Mutational analysis of a minibinder against a PTS sugar transporter subunit IIB

Target, PTS sugar transporter subunit IIB from Erysipelotrichaceae: MIRILLCCGGGFSSSAMAKLMQDEIIANHMEDEVSVEYYPFTLAYRVLDQKDVIVCCPHLRPEIPVFMKEHDVKIPLYILPTRMYGMMKISEIYEDVLDVLQIYKETGMNPVHFPNEPNPLTLKRYLSYRKTYGDYHNVEVKK

Starting design, a 90-residue minibinder: GLEAFKERQLARMRELGMDVDEFFRIVFEEDEEEAEREVIRFLDEGLNRERRRLKDYSEEVDERLELDFADMLLMFRFLRREVREARARQ

Here is the predicted structure of the unmutated complex.
């Protein structure tokens, strides 16, 4: 089971977001595959050792360099493309997380980004990288 | 909280000249996949209209508009959930 720490800026309703994500996990029958816990980004450092990945809303991009400098972040941090954040579909986020974990394991890159996706704020995809690679990057994808 | 978030997104939608009545028509669409397709098209059309209106379009402006898209889409997700819950009570 993959333990996702979902972070957005402060002040947005944490209980509403947590319920939305949990309802999605149940609806997709993913209770054995993934868990999501929502945390204000400023408090995320308290639970890093309990999680496998930090998924950040794109609004947090300016705050991430300082966070990484102030804390020993030993798990991958992934800035979610804006449209994926808006859709908030756990099945798509989970597929990206699987690949993010692999990229982190192989390279140590953090924050993690996919090839040819340097700016998550201007990406137009709302589906996982796997599903959209040929459509958005015009590059032949190997299995 | 959530109500203040919704009010900010609706206000921004009006500021961008988007049709809020049409947005809510989509919110009440019974078919989940159709509602999703319609809202994406609706929001894309609104962003593209603003983009055409702006003569000095920059990456920073594009980033702002995409964040607006995402926030409006997330508001849509919460509204859809509220509609489903209200219908289930009947």
């Amino acid at each position: 089971m993959i333990r996702i720490l979902l972070c957005c800026g402060g002040g947005f309703s944490s209980s509403a977001m947590a319920k939305l994500m949990q309802d999605e996990i149940i609806a997709n029958h993913m209770e054995d595959e993934v868990s999501v816990e929502y945390y204000p980004f400023t408090l995320a450092y308290r639970v890093l050792d309990q999680k496998d990945v930090i998924v950040c809303c794109p609004h947090l991009r300016p705050e991430i360099p300082v966070f990484m400098k102030e804390h020993d972040v030993k798990i991958p941090l992934y800035i979610l493309p804006t449209r994926m954040y808006g859709m908030m579909k756990i099945s798509e986020i989970y597929e990206d997380v699987l690949d993010v974990l692999q990229i982190y394991k192989e390279t140590g890159m953090n924050p993690v980004h996919f090839p040819n996706e340097p700016n998550p704020l201007t990406l137009k995809r709302y589906l996982s990288y796997r599903k959209t690679y040929g459509d958005y990057h015009n590059v032949e994808v190997k299995k | 909280g959530l109500e203040a978030f919704k009010e900010r997104q609706l206000a921004r939608m009006r500021e961008l000249g988007m049709d809020v009545d049409e947005f809510f028509r989509i919110v009440f669409e019974e078919d989940e996949e159709e509602a999703e397709r319609e809202v994406i098209r609706f929001l894309d059309e609104g962003l593209n209209r603003e983009r055409r209106r702006l003569k000095d379009y920059s990456e920073e402006v594009d980033e702002r508009l995409e964040l607006d898209f995402a926030d409006m889409l997330l508001m849509f997700r919460f509204l859809r959930r509220e509609v489903r819950e209200a219908r289930a009570r009947q």

The site combines a largely nonpolar surface (target F12, A16, M17, L20 and Y85 to M88) with a basic flank (target R61, R83 and K124) and a histidine, H59. Binder helix 4 supplies most of the contacts, with support from helices 1 and 3. All structures and binding outcomes here are computed predictions, and none comes from an experiment.

Mutations always refer to the binder. Each design is made from, and compared with, the template: the best design up to that point.

1. L74F enlarges a helix 4 leucine that rests against target F12, M17, Y85 and M88. The design ranks worse than the starting template. The phenylalanine keeps M17 and reaches target L20 but leaves F12, Y85 and M88, suggesting that a rigid ring fits this spot less well than a smaller, branched side chain.

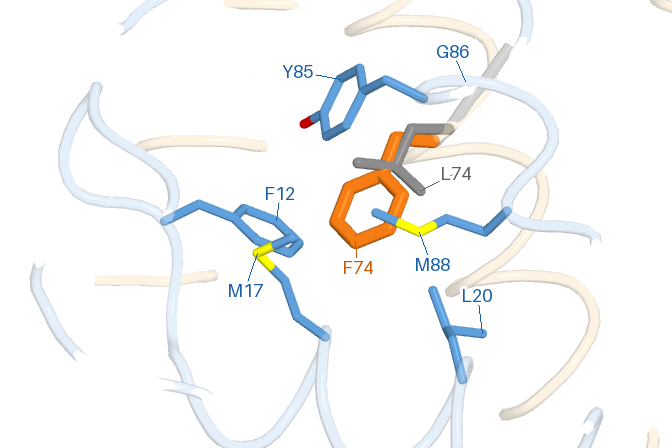
L74F, with the old side chain in gray, the new one in orange, and target F12, M17, L20, Y85 and M88 in blue. Here and below, any dashes link polar atoms that lie close in one sampled model; a bond that most other predictions lack is treated as absent in the text.

2. D71S replaces a helix 4 aspartate that hydrogen-bonds to target H59. The variant is predicted to bind more weakly. Serine makes no lasting contact, and binder L67 loses target L121. The short, neutral hydroxyl probably cannot stand in for the carboxylate beside the histidine.

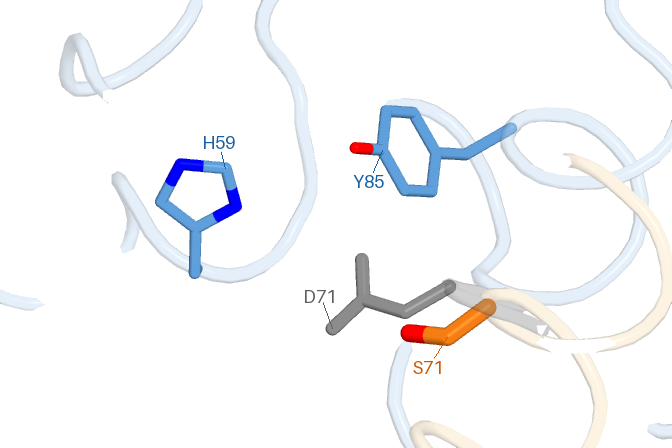
D71S beside target H59 and Y85.

3. D62Q/E66D/A70S alters helix 4, where D62 touches target T122 and pairs with K124, E66 forms salt bridges to target R83 and K124, and A70 sits against target T82. The design scores level with the template, which stays in place. Q62 disengages, D66 trades the bridges for contact with target L121, and S70 hydrogen-bonds to the T82 backbone. Either these bridges are dispensable or the new contacts offset their loss.

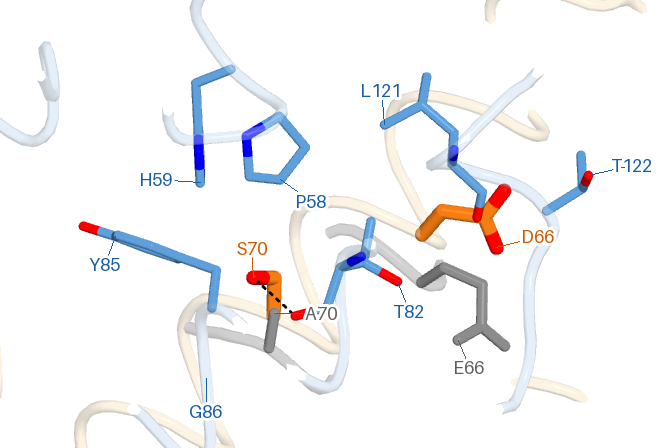
E66D and A70S with target T82, Y85, L121 and T122.

4. F5M/E36D/E63Y spans helices 1, 3 and 4. F5 touches target F12, E36 contacts target M87 and K89, and E63 pairs with target R61, hydrogen-bonds to N119 and lies against L121. The combination underperforms in silico. M5 leaves F12 and Y63 retains only L121, while D36 preserves the original contacts. Losing the polar bonds of E63 is a plausible cause, though that mutation is not tested alone.

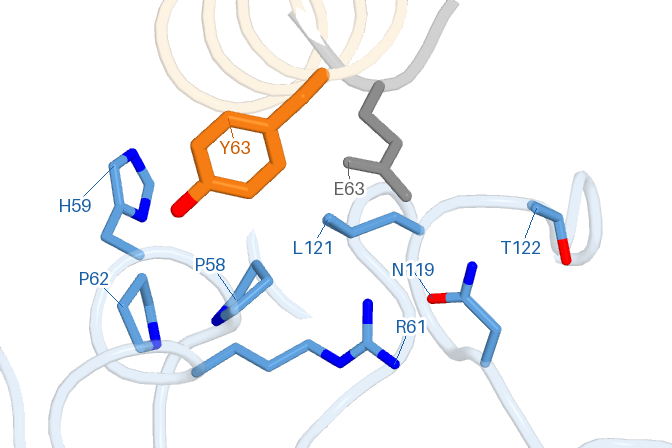
E63Y near target R61, N119 and L121.

5. R81M removes a helix 4 arginine that forms a salt bridge with target D23 but lies near the similarly charged K19. The ranking is essentially unchanged, and the mutation is not kept. M81 leans on target L20, and binder E85 gains a salt bridge to K19, which may compensate for the lost pairing.

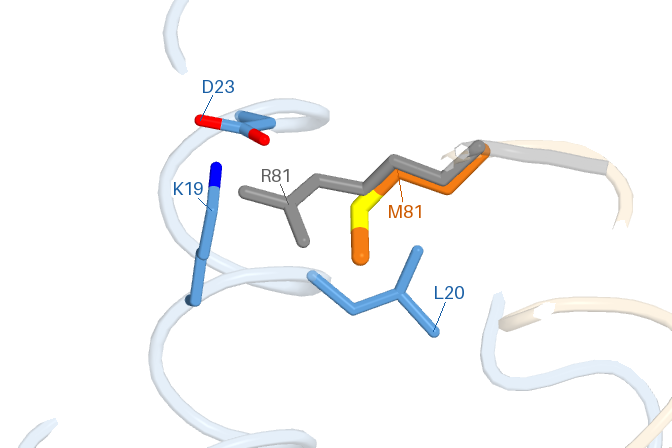
R81M with target K19, L20 and D23.

6. E66K/L67Y/F78W reverses the charge facing target R83 and K124 and enlarges two other helix 4 residues: L67, against target P58, H59 and L121, and F78, against target A16 and L20. The design scores below the template. Both new rings retain those partners, and W78 adds target F12, but K66 touches only L121. A lysine beside the basic flank is a likely liability, although the added bulk may also matter.

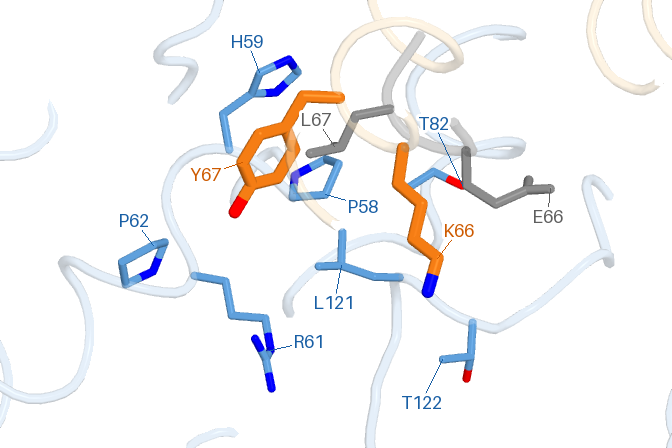
L67Y and E66K among target P58, H59, R61 and L121.

7. D44E lengthens a helix 3 acid that forms a salt bridge with target R83. This design is predicted to bind more tightly and becomes the template. E44 keeps the bridge and adds a hydrogen bond to target Y126, which binder F69 now also touches. The extra methylene appears to let the carboxylate reach both partners.

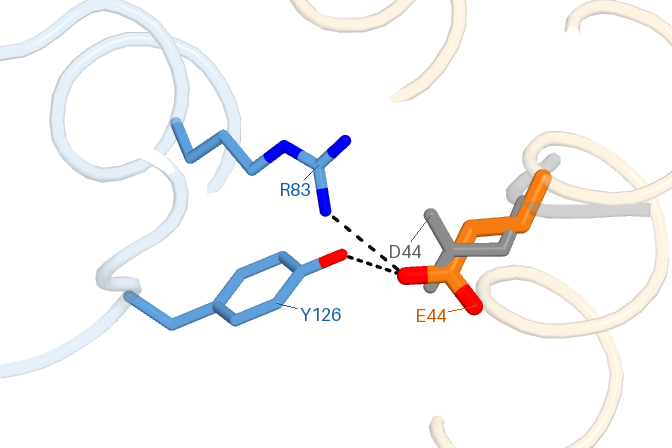
D44E beside target R83 and Y126.

8. R8D/E66R/L73M changes R8 in helix 1, which has no stable target contact, E66, which pairs with target R83 and K124, and L73 in helix 4, which covers target G86 and M87. It ranks far worse. D8 stays unengaged and M73 keeps the same partners. R66 instead contacts target L121 and T122, bonding to the L121 backbone, and binder E44 loses its bond to target Y126. As in design 6, positive charge near the basic flank is a reasonable suspect, but its effect is not isolated.

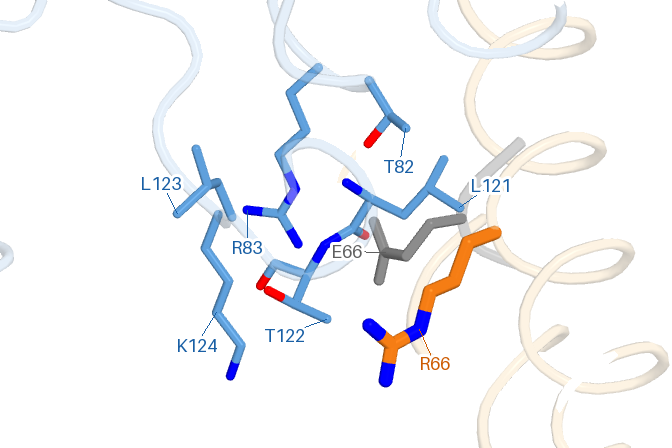
E66R with target R83, L121, T122 and K124.

9. E32P/A70G/R80D removes the A70 methyl group, which in this template touches target T82 and Y85, and replaces E32 in helix 3 and R80 in helix 4, neither in steady contact with the target. The design outperforms the template in silico, and all three mutations carry forward. G70 only grazes target T82, Y85 and G86, binder L73 gains target Y126, and P32 and D80 remain unengaged. Glycine may let helix 4 settle closer, but the other mutations could contribute through helix shape or overall charge.

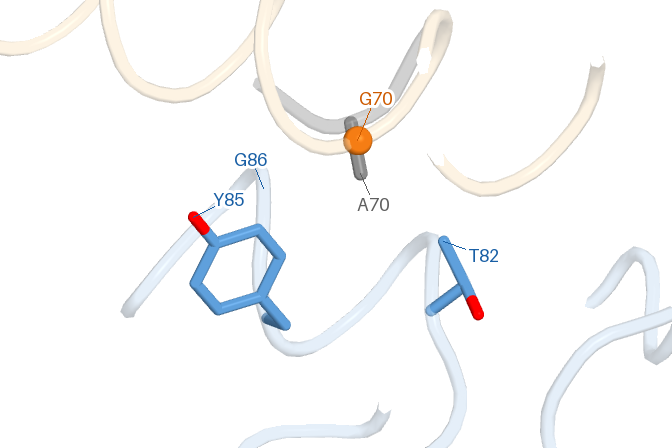
A70G facing target T82, Y85 and G86.

10. E44D/G70A/L73M shortens the acid bonded to target R83 and Y126, restores the methyl beside target T82 and Y85, and replaces the leucine on target G86, M87 and Y126. Predicted binding is much weaker. A70 again presses on T82 and Y85, while binder positions 44, 69 and 73 all lose Y126. This suggests that the contacts around that tyrosine matter, without singling out one mutation.

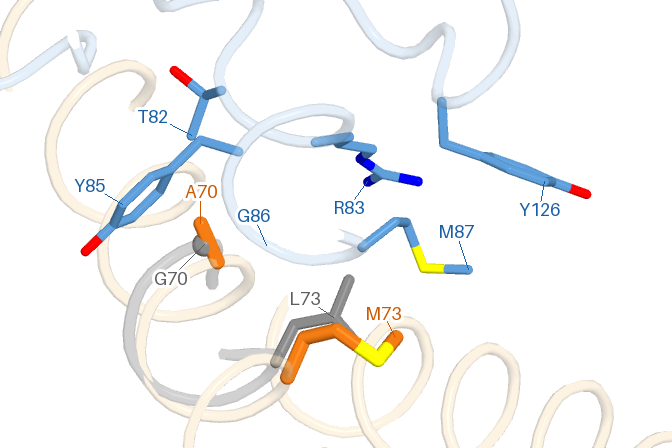
L73M and G70A with target T82, Y85, G86, M87 and Y126.

11. F5M, now alone, replaces the helix 1 ring that touches target F12. The design ranks about the same and is not adopted. Methionine maintains that contact and reaches target G10, so an aromatic ring seems unnecessary here.

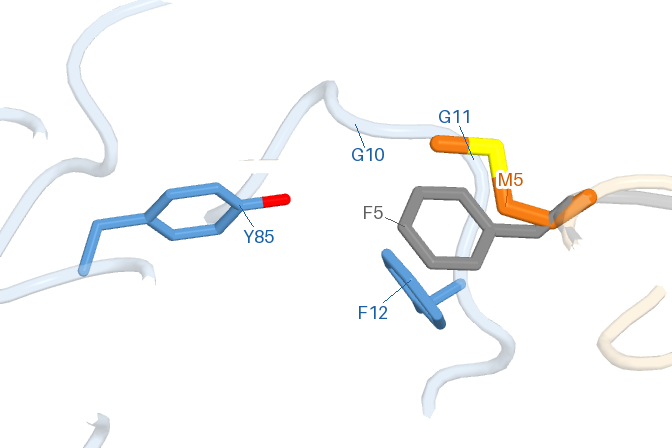
F5M near target G10, G11, F12 and Y85.

12. E36Q/G70T/R81K neutralizes the acid contacting target M87 and K89, adds a branched side chain where glycine skims target T82, Y85 and G86, and exchanges the base paired with target D23. It scores below the template. Q36 loses the K89 salt bridge, while K81 holds D23 and adds target L20. T70 hydrogen-bonds to the T82 and G86 backbones, but binder D71 loses a bond it makes to Y85 in the template. Crowding at position 70 or the missing bridge could outweigh the new bonds.

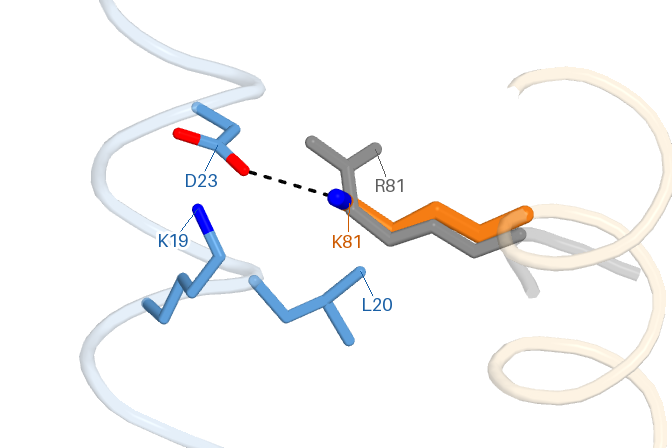
R81K beside target K19, L20 and D23.

13. E59I replaces a helix 4 glutamate that hydrogen-bonds to target N119. Predicted binding is comparable, and the template stands. Isoleucine merely brushes target N119 and T122, implying that the original bond contributes little.

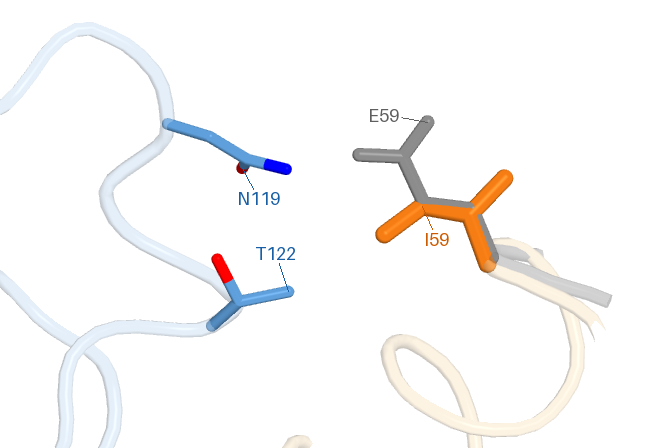
E59I with target N119 and T122.

14. D71M replaces the aspartate that now hydrogen-bonds to both target H59 and Y85. The variant underperforms in silico by a wide margin. Methionine lies against Y85 but makes neither bond, and binder E44 loses its bond to target Y126. Together with design 2, this points to a need for a good hydrogen-bond acceptor of suitable reach.

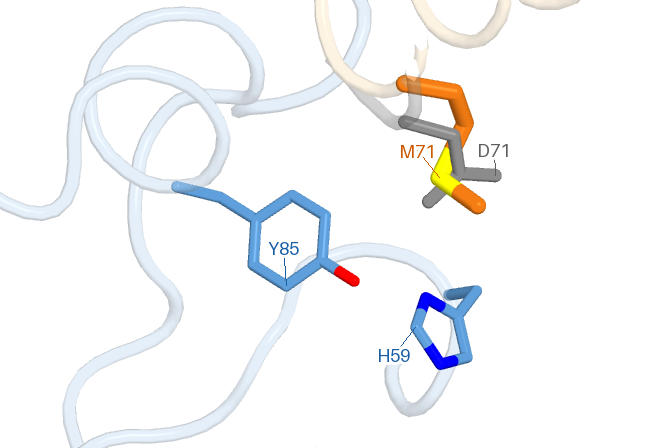
D71M alongside target H59 and Y85.

15. E44K/D62Q/E66L removes three acids: E44, bonded to target R83 and Y126, D62, now only glancing off target T122, and E66, paired with target R83 and K124. The design scores far below the template. The binder cannot be placed reliably, so its new contacts are unknown. Loss of charge complementarity with the basic flank is the likely explanation.

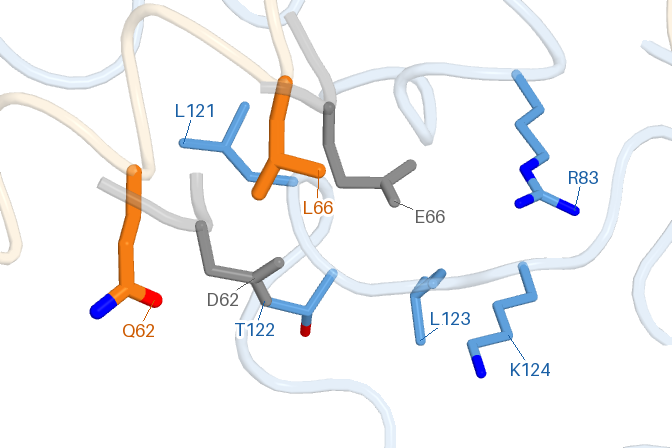
E66L and D62Q with target R83, L121, T122 and K124.

16. F78I trims a helix 4 ring that now spans target F12, A16, M17 and L20. The design ranks on a par with the template and is not retained. Isoleucine touches only A16, and the contacts do not explain why the reduced packing is tolerated.

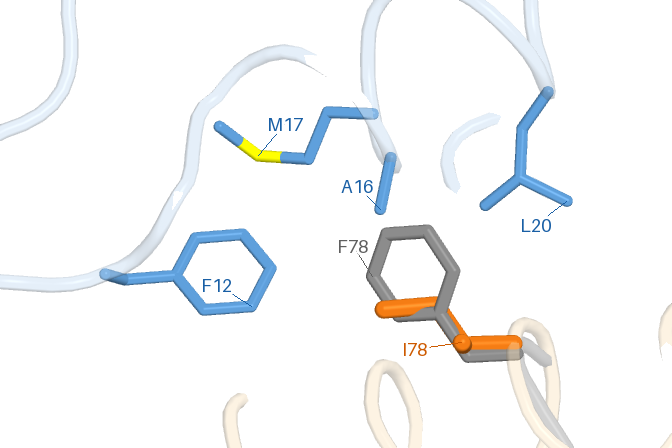
F78I against target F12, A16, M17 and L20.

The best design overall is design 9, which carries E32P/D44E/A70G/R80D. It ranks far better than the starting design, and its interface is predicted with confidence.

Final sequence: GLEAFKERQLARMRELGMDVDEFFRIVFEEDPEEAEREVIRFLEEGLNRERRRLKDYSEEVDERLELDFGDMLLMFRFLDREVREARARQ

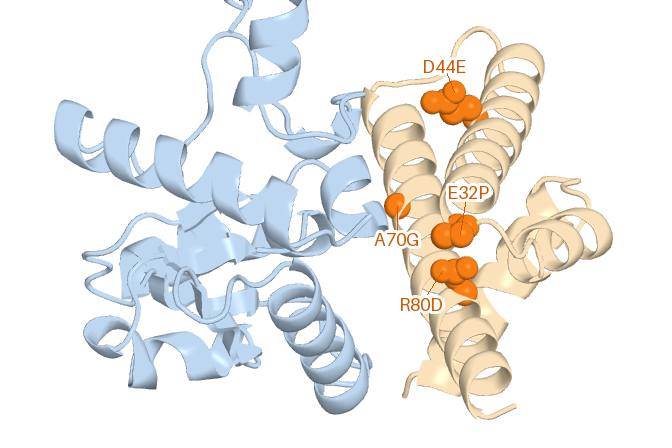
The final complex, with the target in pale blue, the binder in pale orange and side chains that differ from the start as orange spheres.

The predictions favor a binder that lays a helix across the target's nonpolar surface and presents acids to its basic flank. Single mutations give the clearest preferences: glutamate over aspartate at binder position 44, reaching target R83 and Y126; aspartate over serine or methionine at 71, bonding to target H59 and Y85; and leucine over phenylalanine at 74, against target F12 and Y85.

Combined mutations suggest, less firmly, acids at binder positions 36, 63 and 66, glycine at 70 and leucine at 73. Binder L67, F69 and R77 also contact the target, but their individual contributions are untested. Positions 5, 59, 78 and 81 each tolerate the methionine or isoleucine tried there alone.

Beyond replacing D71 or enlarging L74, the predictions disfavor designs that put positive charge at 44 or 66 or strip the acids facing target R83 and K124. Extra contacts alone do not assure tighter predicted binding when they come with the loss of existing polar ones.